Nanobody design against an ABM domain-containing protein

The target was an ABM domain-containing protein from Propionibacteriales, and the sequence used may represent a single domain. Its site was largely helical, with acidic, basic and hydrophobic side chains close together and a strand alongside. None of these binders was made or assayed, so all structures and binding outcomes are computed predictions.

Target sequence: MFIEVIQGHVTNPGALRASVERWVEYLAPRAEGWLGSTSGVAADGTAIALAMFDSEAAALATNKQADQAAWRRAAEVLFTGGVSVHNCSDVMTMLIGYPDEAGFVQVLQCRVANPDRWQALVAQSEAVLRRERPEILGTVIAVHDDDPARITEAVYFTSEFEARVGEQKALLSPEVSRVFHDMRTDLTYIDIHEPWLHRLPM

Starting nanobody, 117 residues: QVQLQESGGGLVQAGGSLRLSCAASGSISSRDTMGWYRQAPGKQRELVAVIYGDGTEYADSVKGRFTISRDNAKNTVYLQMDSLRPEDTAVYYCNALLGYSSPDAYWGQGTQVTVSS

Computed backbone of the complex, before any changes:
């Protein structure tokens, strides 16, 4: 799996949503190997998208199509300070429920000293998460190719309220939370209150 | 950075009521997740109530008896405790998870609630 993490700032979330919906309706059918996407705009205007492909070659082939390039130029006009793209060839997914039913997506971006150990730890936690965090529908972890210490993680929640309750309950298990906390630096959150979800869970 | 100070604890007869307050030294908002916890002697700390925006969640043992609320203008979170029972005896702690971009937990020092039979 290959993920493009696309982010920047917008002042008109509705226009960006309309642009994304047009891409899904008119351009996605010609994007061979596109698996789906998770996108949205946080309350502060931060826009983020995880565009998922079965391979880097599929993403490159899609990006070279003329109408894809035209769409991208029109969409970039909506951003107020440029658009960053992070290519991610090292991706892990964990399905617990149906991520396409998520009412809330929290995107975490941070540095980890050992991304492979981080991914293994998350994978080993599946049974505990399934029992104790029923509001988590799944997670995607993408390692940035240009800086392998950096990750983008998307966590798919049933709802924002249930996610916030779950965060409070997690404080009662400090040993597990402390291990995860100690592995991460430069942690930021991008909260997507109304996620735009296409072709999930894969 | 925020400091939390609980107040309103004390000794009360079973069936009585208390209102706990948690004053924050900095601004809190509807985007901050606030909680009340309690710890009885020799027991693990447990979640009692959570408030986020207009939503609330309660431990099963306190549903219908306890009410969490907030007054953002006063930077204060409340726990109204009614129909108190001896098993509600504990140190009560306030907690805040602040903001979208700062997930750090902040804890108060606690206030003692003692319910006599």
């Amino acid at each position: 799996m290959f993920i493009e993490v696309i982010q920047g700032h917008v002042t008109n979330p509705g226009a960006l949503r309309a642009s994304v919906e047009r891409w899904v309706e008119y351009l996605a059918p010609r994007a061979e190997g596109w698996l789906g996407s998770t996108s949205g705009v946080a309350a502060d205007g931060t826009a983020i998208a995880l565009a998922m492909f079965d391979s880097e070659a599929a993403a490159l082939a899609t990006n070279k199509q003329a109408d894809q390039a035209a769409w991208r130029r029109a969409a970039e006009v909506l951003f107020t300070g440029g658009v960053s793209v992070h290519n991610c060839s090292d991706v892990m997914t964990m399905l617990i429920g149906y991520p396409d039913e998520a009412g809330f997506v929290q995107v975490l971006q941070c540095r980890v000293a050992n991304p492979d150990r981080w991914q293994a730890l998350v994978a080993q936690s599946e049974a505990v998460l399934r029992r104790e965090r029923p509001e988590i529908l799944g997670t995607v972890i993408a390692v940035h190719d240009d800086d392998p210490a950096r990750i983008t993680e998307a966590v798919y929640f049933t709802s924002e309220f249930e996610a916030r309750v779950g965060e409070q309950k997690a404080l009662l298990s400090p040993e597990v939370s402390r291990v995860f906390h100690d592995m991460r630096t430069d942690l930021t959150y991008i909260d997507i209150h109304e996620p735009w979800l296409h072709r999930l869970p894969m | 950075q925020v400091q939390l100070q609980e107040s309103g604890g004390g000794l009360v007869q079973a069936g009585g009521s208390l209102r706990l307050s948690c004053a924050a030294s900095g601004s809190i908002s509807s985007r901050d997740t606030m909680g009340w916890y309690r710890q009885a002697p020799g027991k693990q700390r447990e979640l009692v109530a959570v408030i986020y925006g207009d939503g609330t969640e309660y431990a099963d043992s306190v549903k219908g008896r306890f009410t969490i609320s907030r007054d953002n203008a006063k930077n204060t979170v409340y726990l109204q405790m009614d129909s108190l029972r001896p098993e509600d005896t504990a140190v009560y702690y306030c907690n805040a998870l602040l903001g979208y971009s700062s997930p750090d937990a902040y804890w108060g020092q606690g206030t003692q609630v003692t319910v006599s039979s």

Numbering runs sequentially along each chain and follows no antibody scheme. At the start, the binder's Thr33, Tyr37, Val50, Asn95 and Leu97 surrounded the target's Gln168. CDR2 lay against the target's Glu160, Phe161, Arg164 and Val165, while framework and CDR3 residues covered its Leu171 and Leu172. Each round applied replacements to the running best, initially this design.

Round 1 tried Thr33Gly in CDR1. The variant showed far poorer predicted binding and was dropped. Threonine had rested against the target's Arg164 and Gln168, with a backbone hydrogen bond to Gln168. The variant could not be placed reliably, perhaps because glycine removed that packing and loosened the backbone.

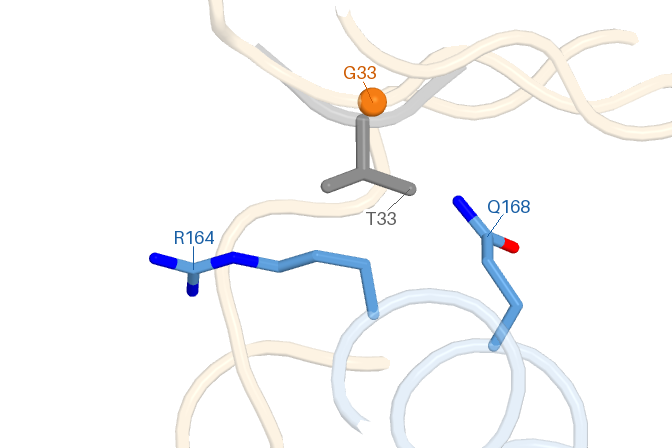
Thr33Gly near the target's Arg164 and Gln168, with the old side chain gray, the new one orange and target residues blue. The close-ups each come from a single predicted structure, whose polar contacts are dashed; the text goes by what most predictions agree on, which may be fewer bonds.

Round 2 tried Gly99Arg in CDR3. The variant was predicted to bind the target better and became the running best. Glycine had made no lasting contact, whereas arginine reached the target's Tyr189 on the strand. That added reach probably outweighed the loss of packing between the binder's Tyr100 and the target's His193.

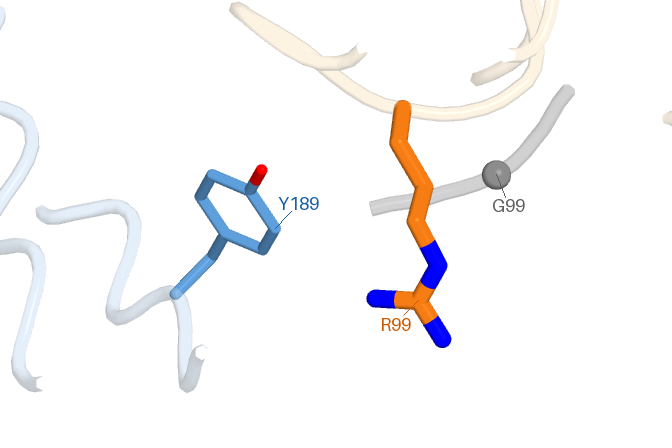
Gly99Arg with the target's Tyr189.

Round 3 tried Val50Leu in CDR2. Interaction with the target was predicted to be strongly disfavoured, and valine stayed. It had fitted against the target's Val165 and Gln168, but no dependable binding arrangement emerged with leucine. Both are hydrophobic, so the likely difficulty was size or shape in a snug space.

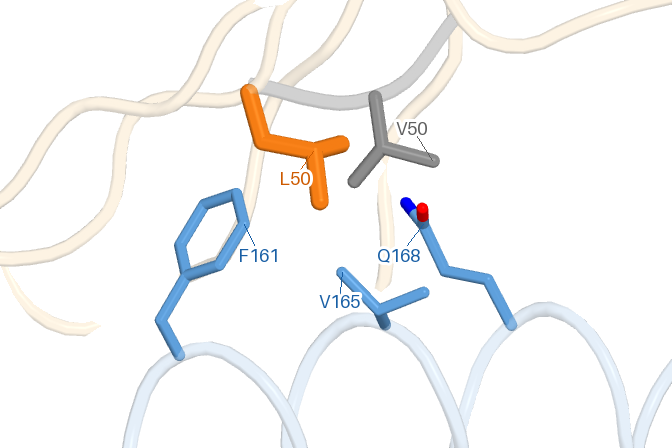
Val50Leu beside the target's Phe161, Val165 and Gln168.

Round 4 tried Gly53Arg in CDR2. The variant showed much poorer modelled binding and was set aside. Glycine had no regular contact with the target, and the variant's placement was uncertain, so the contacts did not explain the loss.

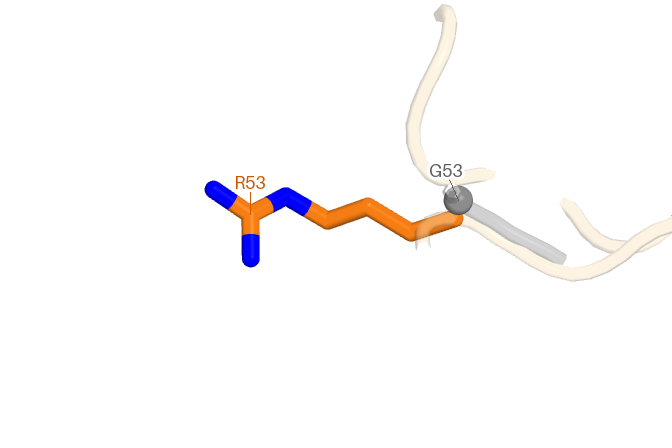
Gly53Arg, with no target residue near enough to draw.

Round 5 tried Glu57Tyr in CDR2. The variant was computed to bind better and became the running best. Glutamate had lain against the target's Phe161 and Val165, and tyrosine kept those contacts while extending to Lys169. An aromatic ring probably suited this hydrophobic patch better than a carboxylate. Elsewhere, the binder's Arg31 gained a hydrogen bond to the target's His193, and its Leu47 met the target's Gln168.

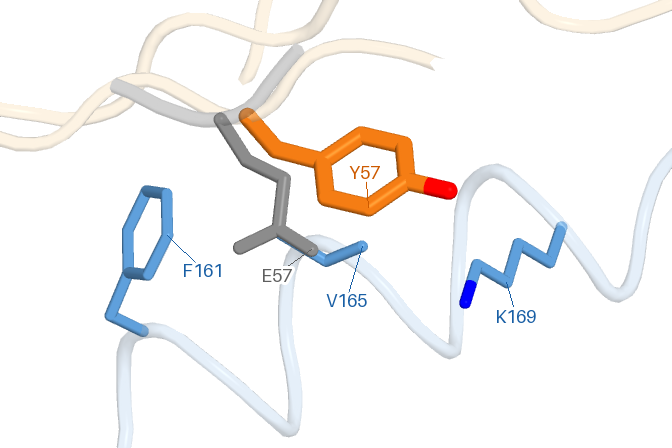
Glu57Tyr with the target's Phe161, Val165 and Lys169.

Round 6 tried Tyr57Ile. Under this variant, interaction was expected to be heavily disfavoured, so tyrosine was retained. The ring had spanned the target's Phe161, Val165 and Lys169, while the isoleucine variant had no trustworthy position on the target. Hydrophobicity alone seemed insufficient, and the short, branched side chain may have fitted the patch poorly.

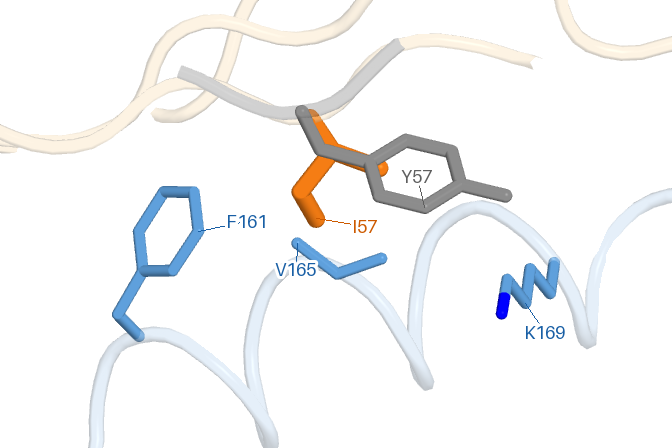
Tyr57Ile near the target's Phe161, Val165 and Lys169.

Round 7 tried Ser101Asn in CDR3. The variant showed essentially unchanged predicted binding and was not kept. Neither side chain engaged the target consistently. The bond from the binder's Arg31 to the target's His193 disappeared at no evident cost.

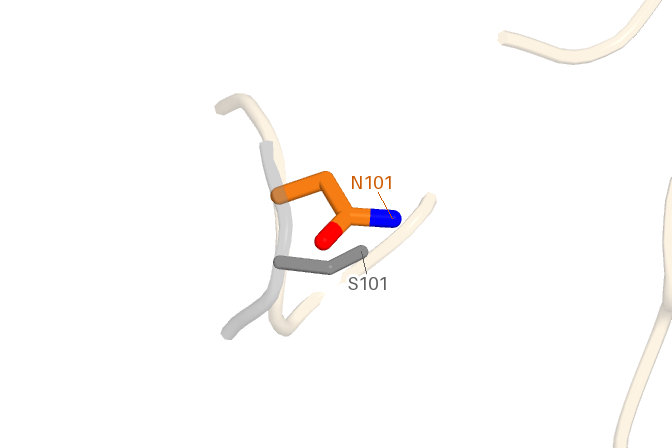
Ser101Asn, with no target residue within drawing range.

Round 8 tried Asp104Lys in CDR3. The variant was predicted to bind about as well, and the running best stood. Neither residue held a contact with the target, which may explain why reversing the charge was tolerated. The Arg31 bond was again lost, as were the binder's Arg99 contacts with the target's Glu167 and Tyr189, suggesting that those particular pairings were dispensable.

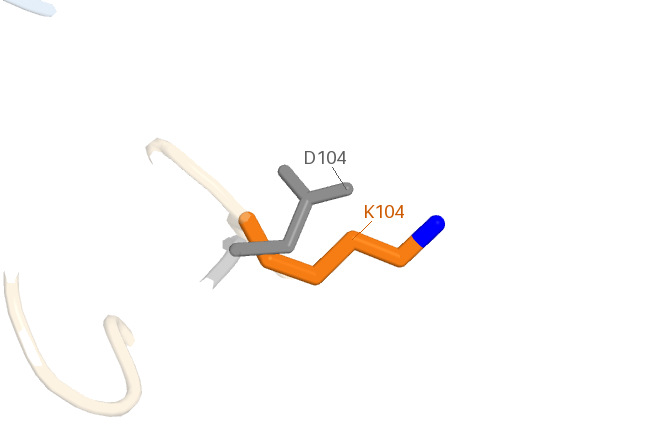
Asp104Lys, with no target residue close enough to show.

Round 9 tried Arg99Trp. Interaction was computed to be disfavoured, and arginine stayed. In the running best it formed a salt bridge with the target's Glu167 and lay against Tyr189, despite the like charge of Arg164 nearby. Tryptophan instead leaned on the target's Arg164 and Asp191. Bulk apparently could not substitute for a flexible, positive side chain near these acidic residues.

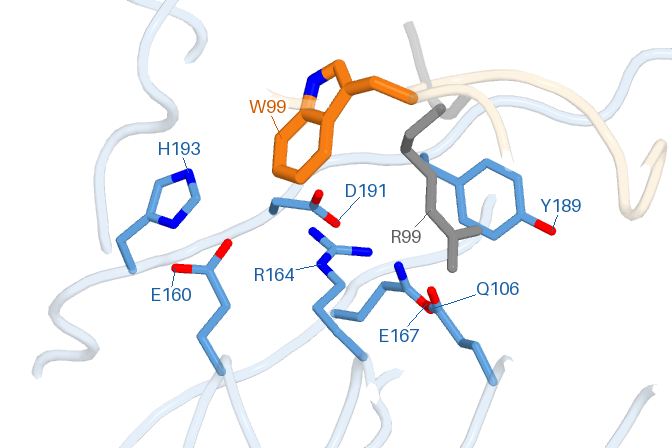
Arg99Trp among target residues including Arg164, Glu167, Tyr189 and Asp191.

Round 10 tried Tyr100Ser in CDR3. The variant showed about the same modelled binding and was not adopted. Tyrosine had hydrogen-bonded to the target's Asp191, whereas serine made no sustained contact, and the binder's Arg31 bond also lapsed. Neither bond appeared to contribute much.

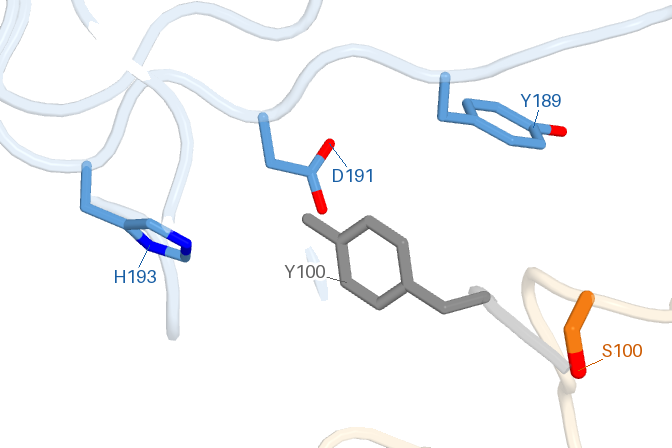
Tyr100Ser near the target's Tyr189, Asp191 and His193.

Round 11 tried Tyr52Lys in CDR2. The variant was predicted to bind the target worse and was discarded. Tyrosine had hydrogen-bonded to the target's Glu160 and rested against Glu160, Phe161 and Arg164. Lysine touched the same residues and formed a salt bridge with Glu160, but brought its charge close to Arg164. That repulsion and the missing ring probably outweighed the new bridge. The binder's Arg31 bond was lost here too.

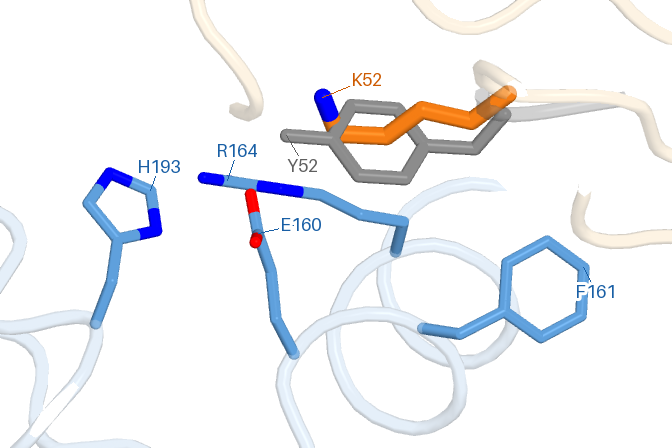
Tyr52Lys with the target's Glu160, Phe161, Arg164 and His193.

Round 12 combined Ser101Asn, Ser102Arg and Pro103Ile in CDR3. Interaction was expected to be largely unaffected, and the set was not kept. None of the original residues had held onto the target, nor did Asn101. Arg102 hydrogen-bonded to the target's Gln106, formed a salt bridge with Glu167 and lay against Tyr189, though near the like-charged Arg164. Ile103 met the target's His181, and the binder's Arg31 bond dropped out. The added contacts brought no net predicted gain.

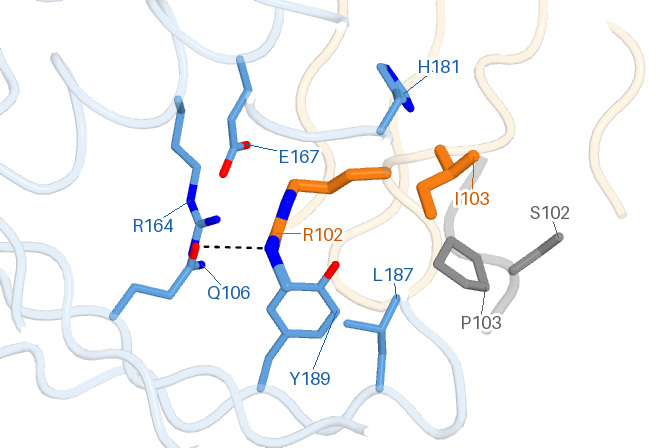
Ser102Arg and Pro103Ile among target residues including Gln106, Arg164, Glu167, His181 and Tyr189.

Round 13 tried Arg99Lys. The variant showed similar computed binding, and arginine was retained. Lysine exchanged arginine's contacts with the target's Glu167 and Tyr189 for a salt bridge with Asp191, and the binder's Arg31 bond was absent. Taken with glycine and tryptophan, this suggested that a long, positive side chain mattered more than its exact partner.

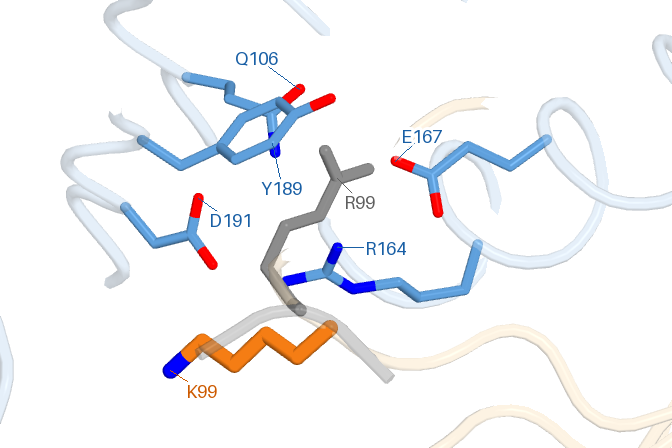
Arg99Lys among target residues including Glu167, Tyr189 and Asp191.

Round 14 combined Gly53Arg, Tyr100Ser and Ser102Arg. The variant was predicted to bind better and became the running best. Arg53 only grazed the target's Glu160 and His193, and Ser100 gave up the bond to Asp191. Arg102, replacing an unengaged serine, lay against the target's His181 and hydrogen-bonded to its side chain and to the backbone of His181 and Arg184. The binder's Thr33 now bonded to the target's Gln168 through its side chain instead of its backbone, while the Arg31 bond and the Leu47 contact with Gln168 were lost.

The new hold on His181 was a plausible contributor, but no replacement could be credited separately. Alone, Gly53Arg had been very unfavourable in the predictions and Tyr100Ser neutral, and Ser102Arg had been part of a neutral set. Their effects appeared to depend on context.

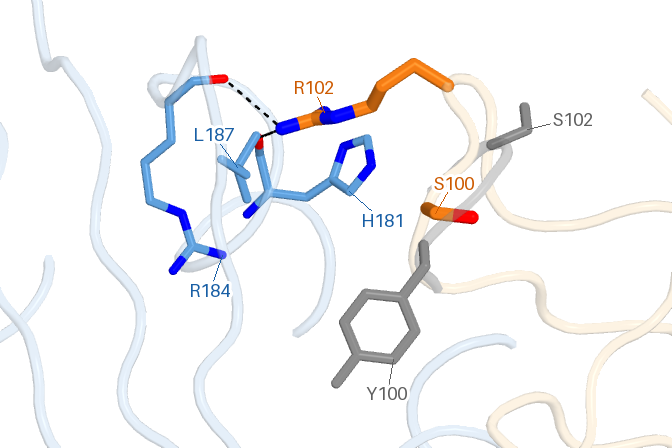
Ser102Arg and Tyr100Ser, shown with the target's His181, Arg184 and Leu187.

Round 15 combined Thr56Asp in CDR2 with Arg99Val and Ala105Ile in CDR3. Interaction was predicted to be disfavoured, and the set was dropped. Position 56 merely brushed the target's Phe161, and position 105 touched Leu171, both before and after. Arg99 had by now been bonding to the target's Gln106 and Asp191 and lying against Arg164 and Tyr189, but valine kept only the Arg164 packing. The binder's Thr33 lost its Arg164 contact and Gln168 bond, and Leu97 left the target's Leu171. Losing the charge at 99 fitted the earlier pattern, although the cause was not isolated.

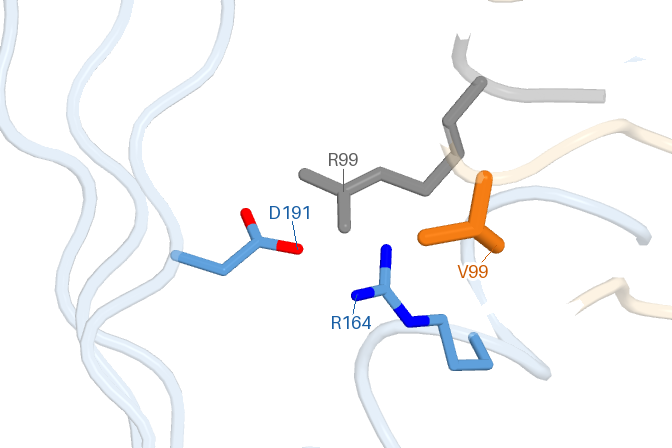
Arg99Val with the target's Arg164 and Asp191.

Round 16 combined Tyr52Phe, Tyr57Ile and Arg102Trp. The variant showed far poorer predicted binding and was not kept. Phe52 retained its packing but lacked the hydroxyl that had bonded to the target's Glu160. Ile57 stayed on the target's Phe161 and Val165 and traded Lys169 for Arg164. Trp102 left the His181 region for the target's Ser125, Leu129, Val176 and Phe180. The binder shifted, its Thr33 bonding to the target's Arg164 and its Arg53 to His193, while Thr33 left Gln168 and Tyr37 lost its bond to that residue's backbone. Tyr57Ile had been damaging alone, but its share here could not be separated.

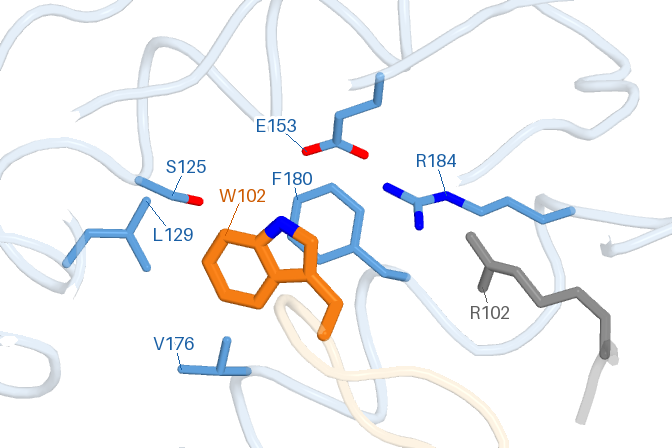
Arg102Trp among target residues including Ser125, Leu129, Val176 and Phe180.

The best design overall came from round 14 and carried Gly53Arg, Glu57Tyr, Gly99Arg, Tyr100Ser and Ser102Arg. It was predicted to bind far better than the start, with a confidently modelled interface.

Final sequence: QVQLQESGGGLVQAGGSLRLSCAASGSISSRDTMGWYRQAPGKQRELVAVIYRDGTYYADSVKGRFTISRDNAKNTVYLQMDSLRPEDTAVYYCNALLRSSRPDAYWGQGTQVTVSS

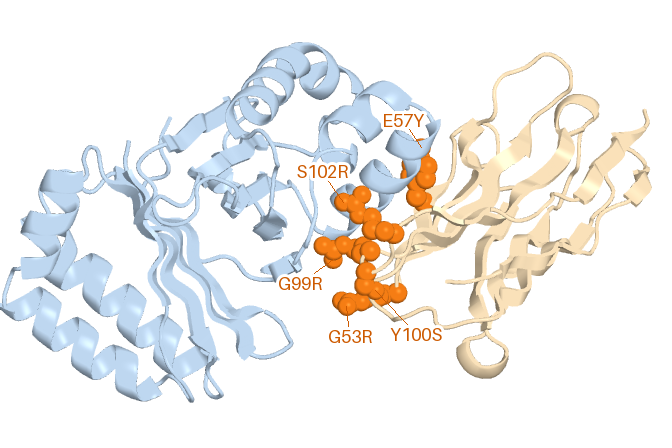
The whole final complex, with the target pale blue, the binder pale orange and side chains that differ from the start as orange spheres.

For this target, the predictions favoured a binder that enclosed Gln168, using Thr33, Tyr37 and Asn95 for hydrogen bonds and a compact Val50 for packing. The binder's Arg45, Leu47, Leu97, Ala105 and Trp107 covered the target's neighbouring Lys169, Leu171 and Leu172, though none was varied alone. Tyrosine was preferred at binder positions 52 and 57, along the helix from the target's Glu160 to Lys169. Position 99 called for a long, positive side chain near the target's Glu167 and Asp191. Arg102 reaching the target's His181 was favoured in combination with Arg53 and Ser100, while positions 100, 101 and 104 tolerated the changes tried. The predictions argued against glycine at 33, leucine at 50, lysine at 52, isoleucine at 57, tryptophan at 99 and arginine at 53 on its own.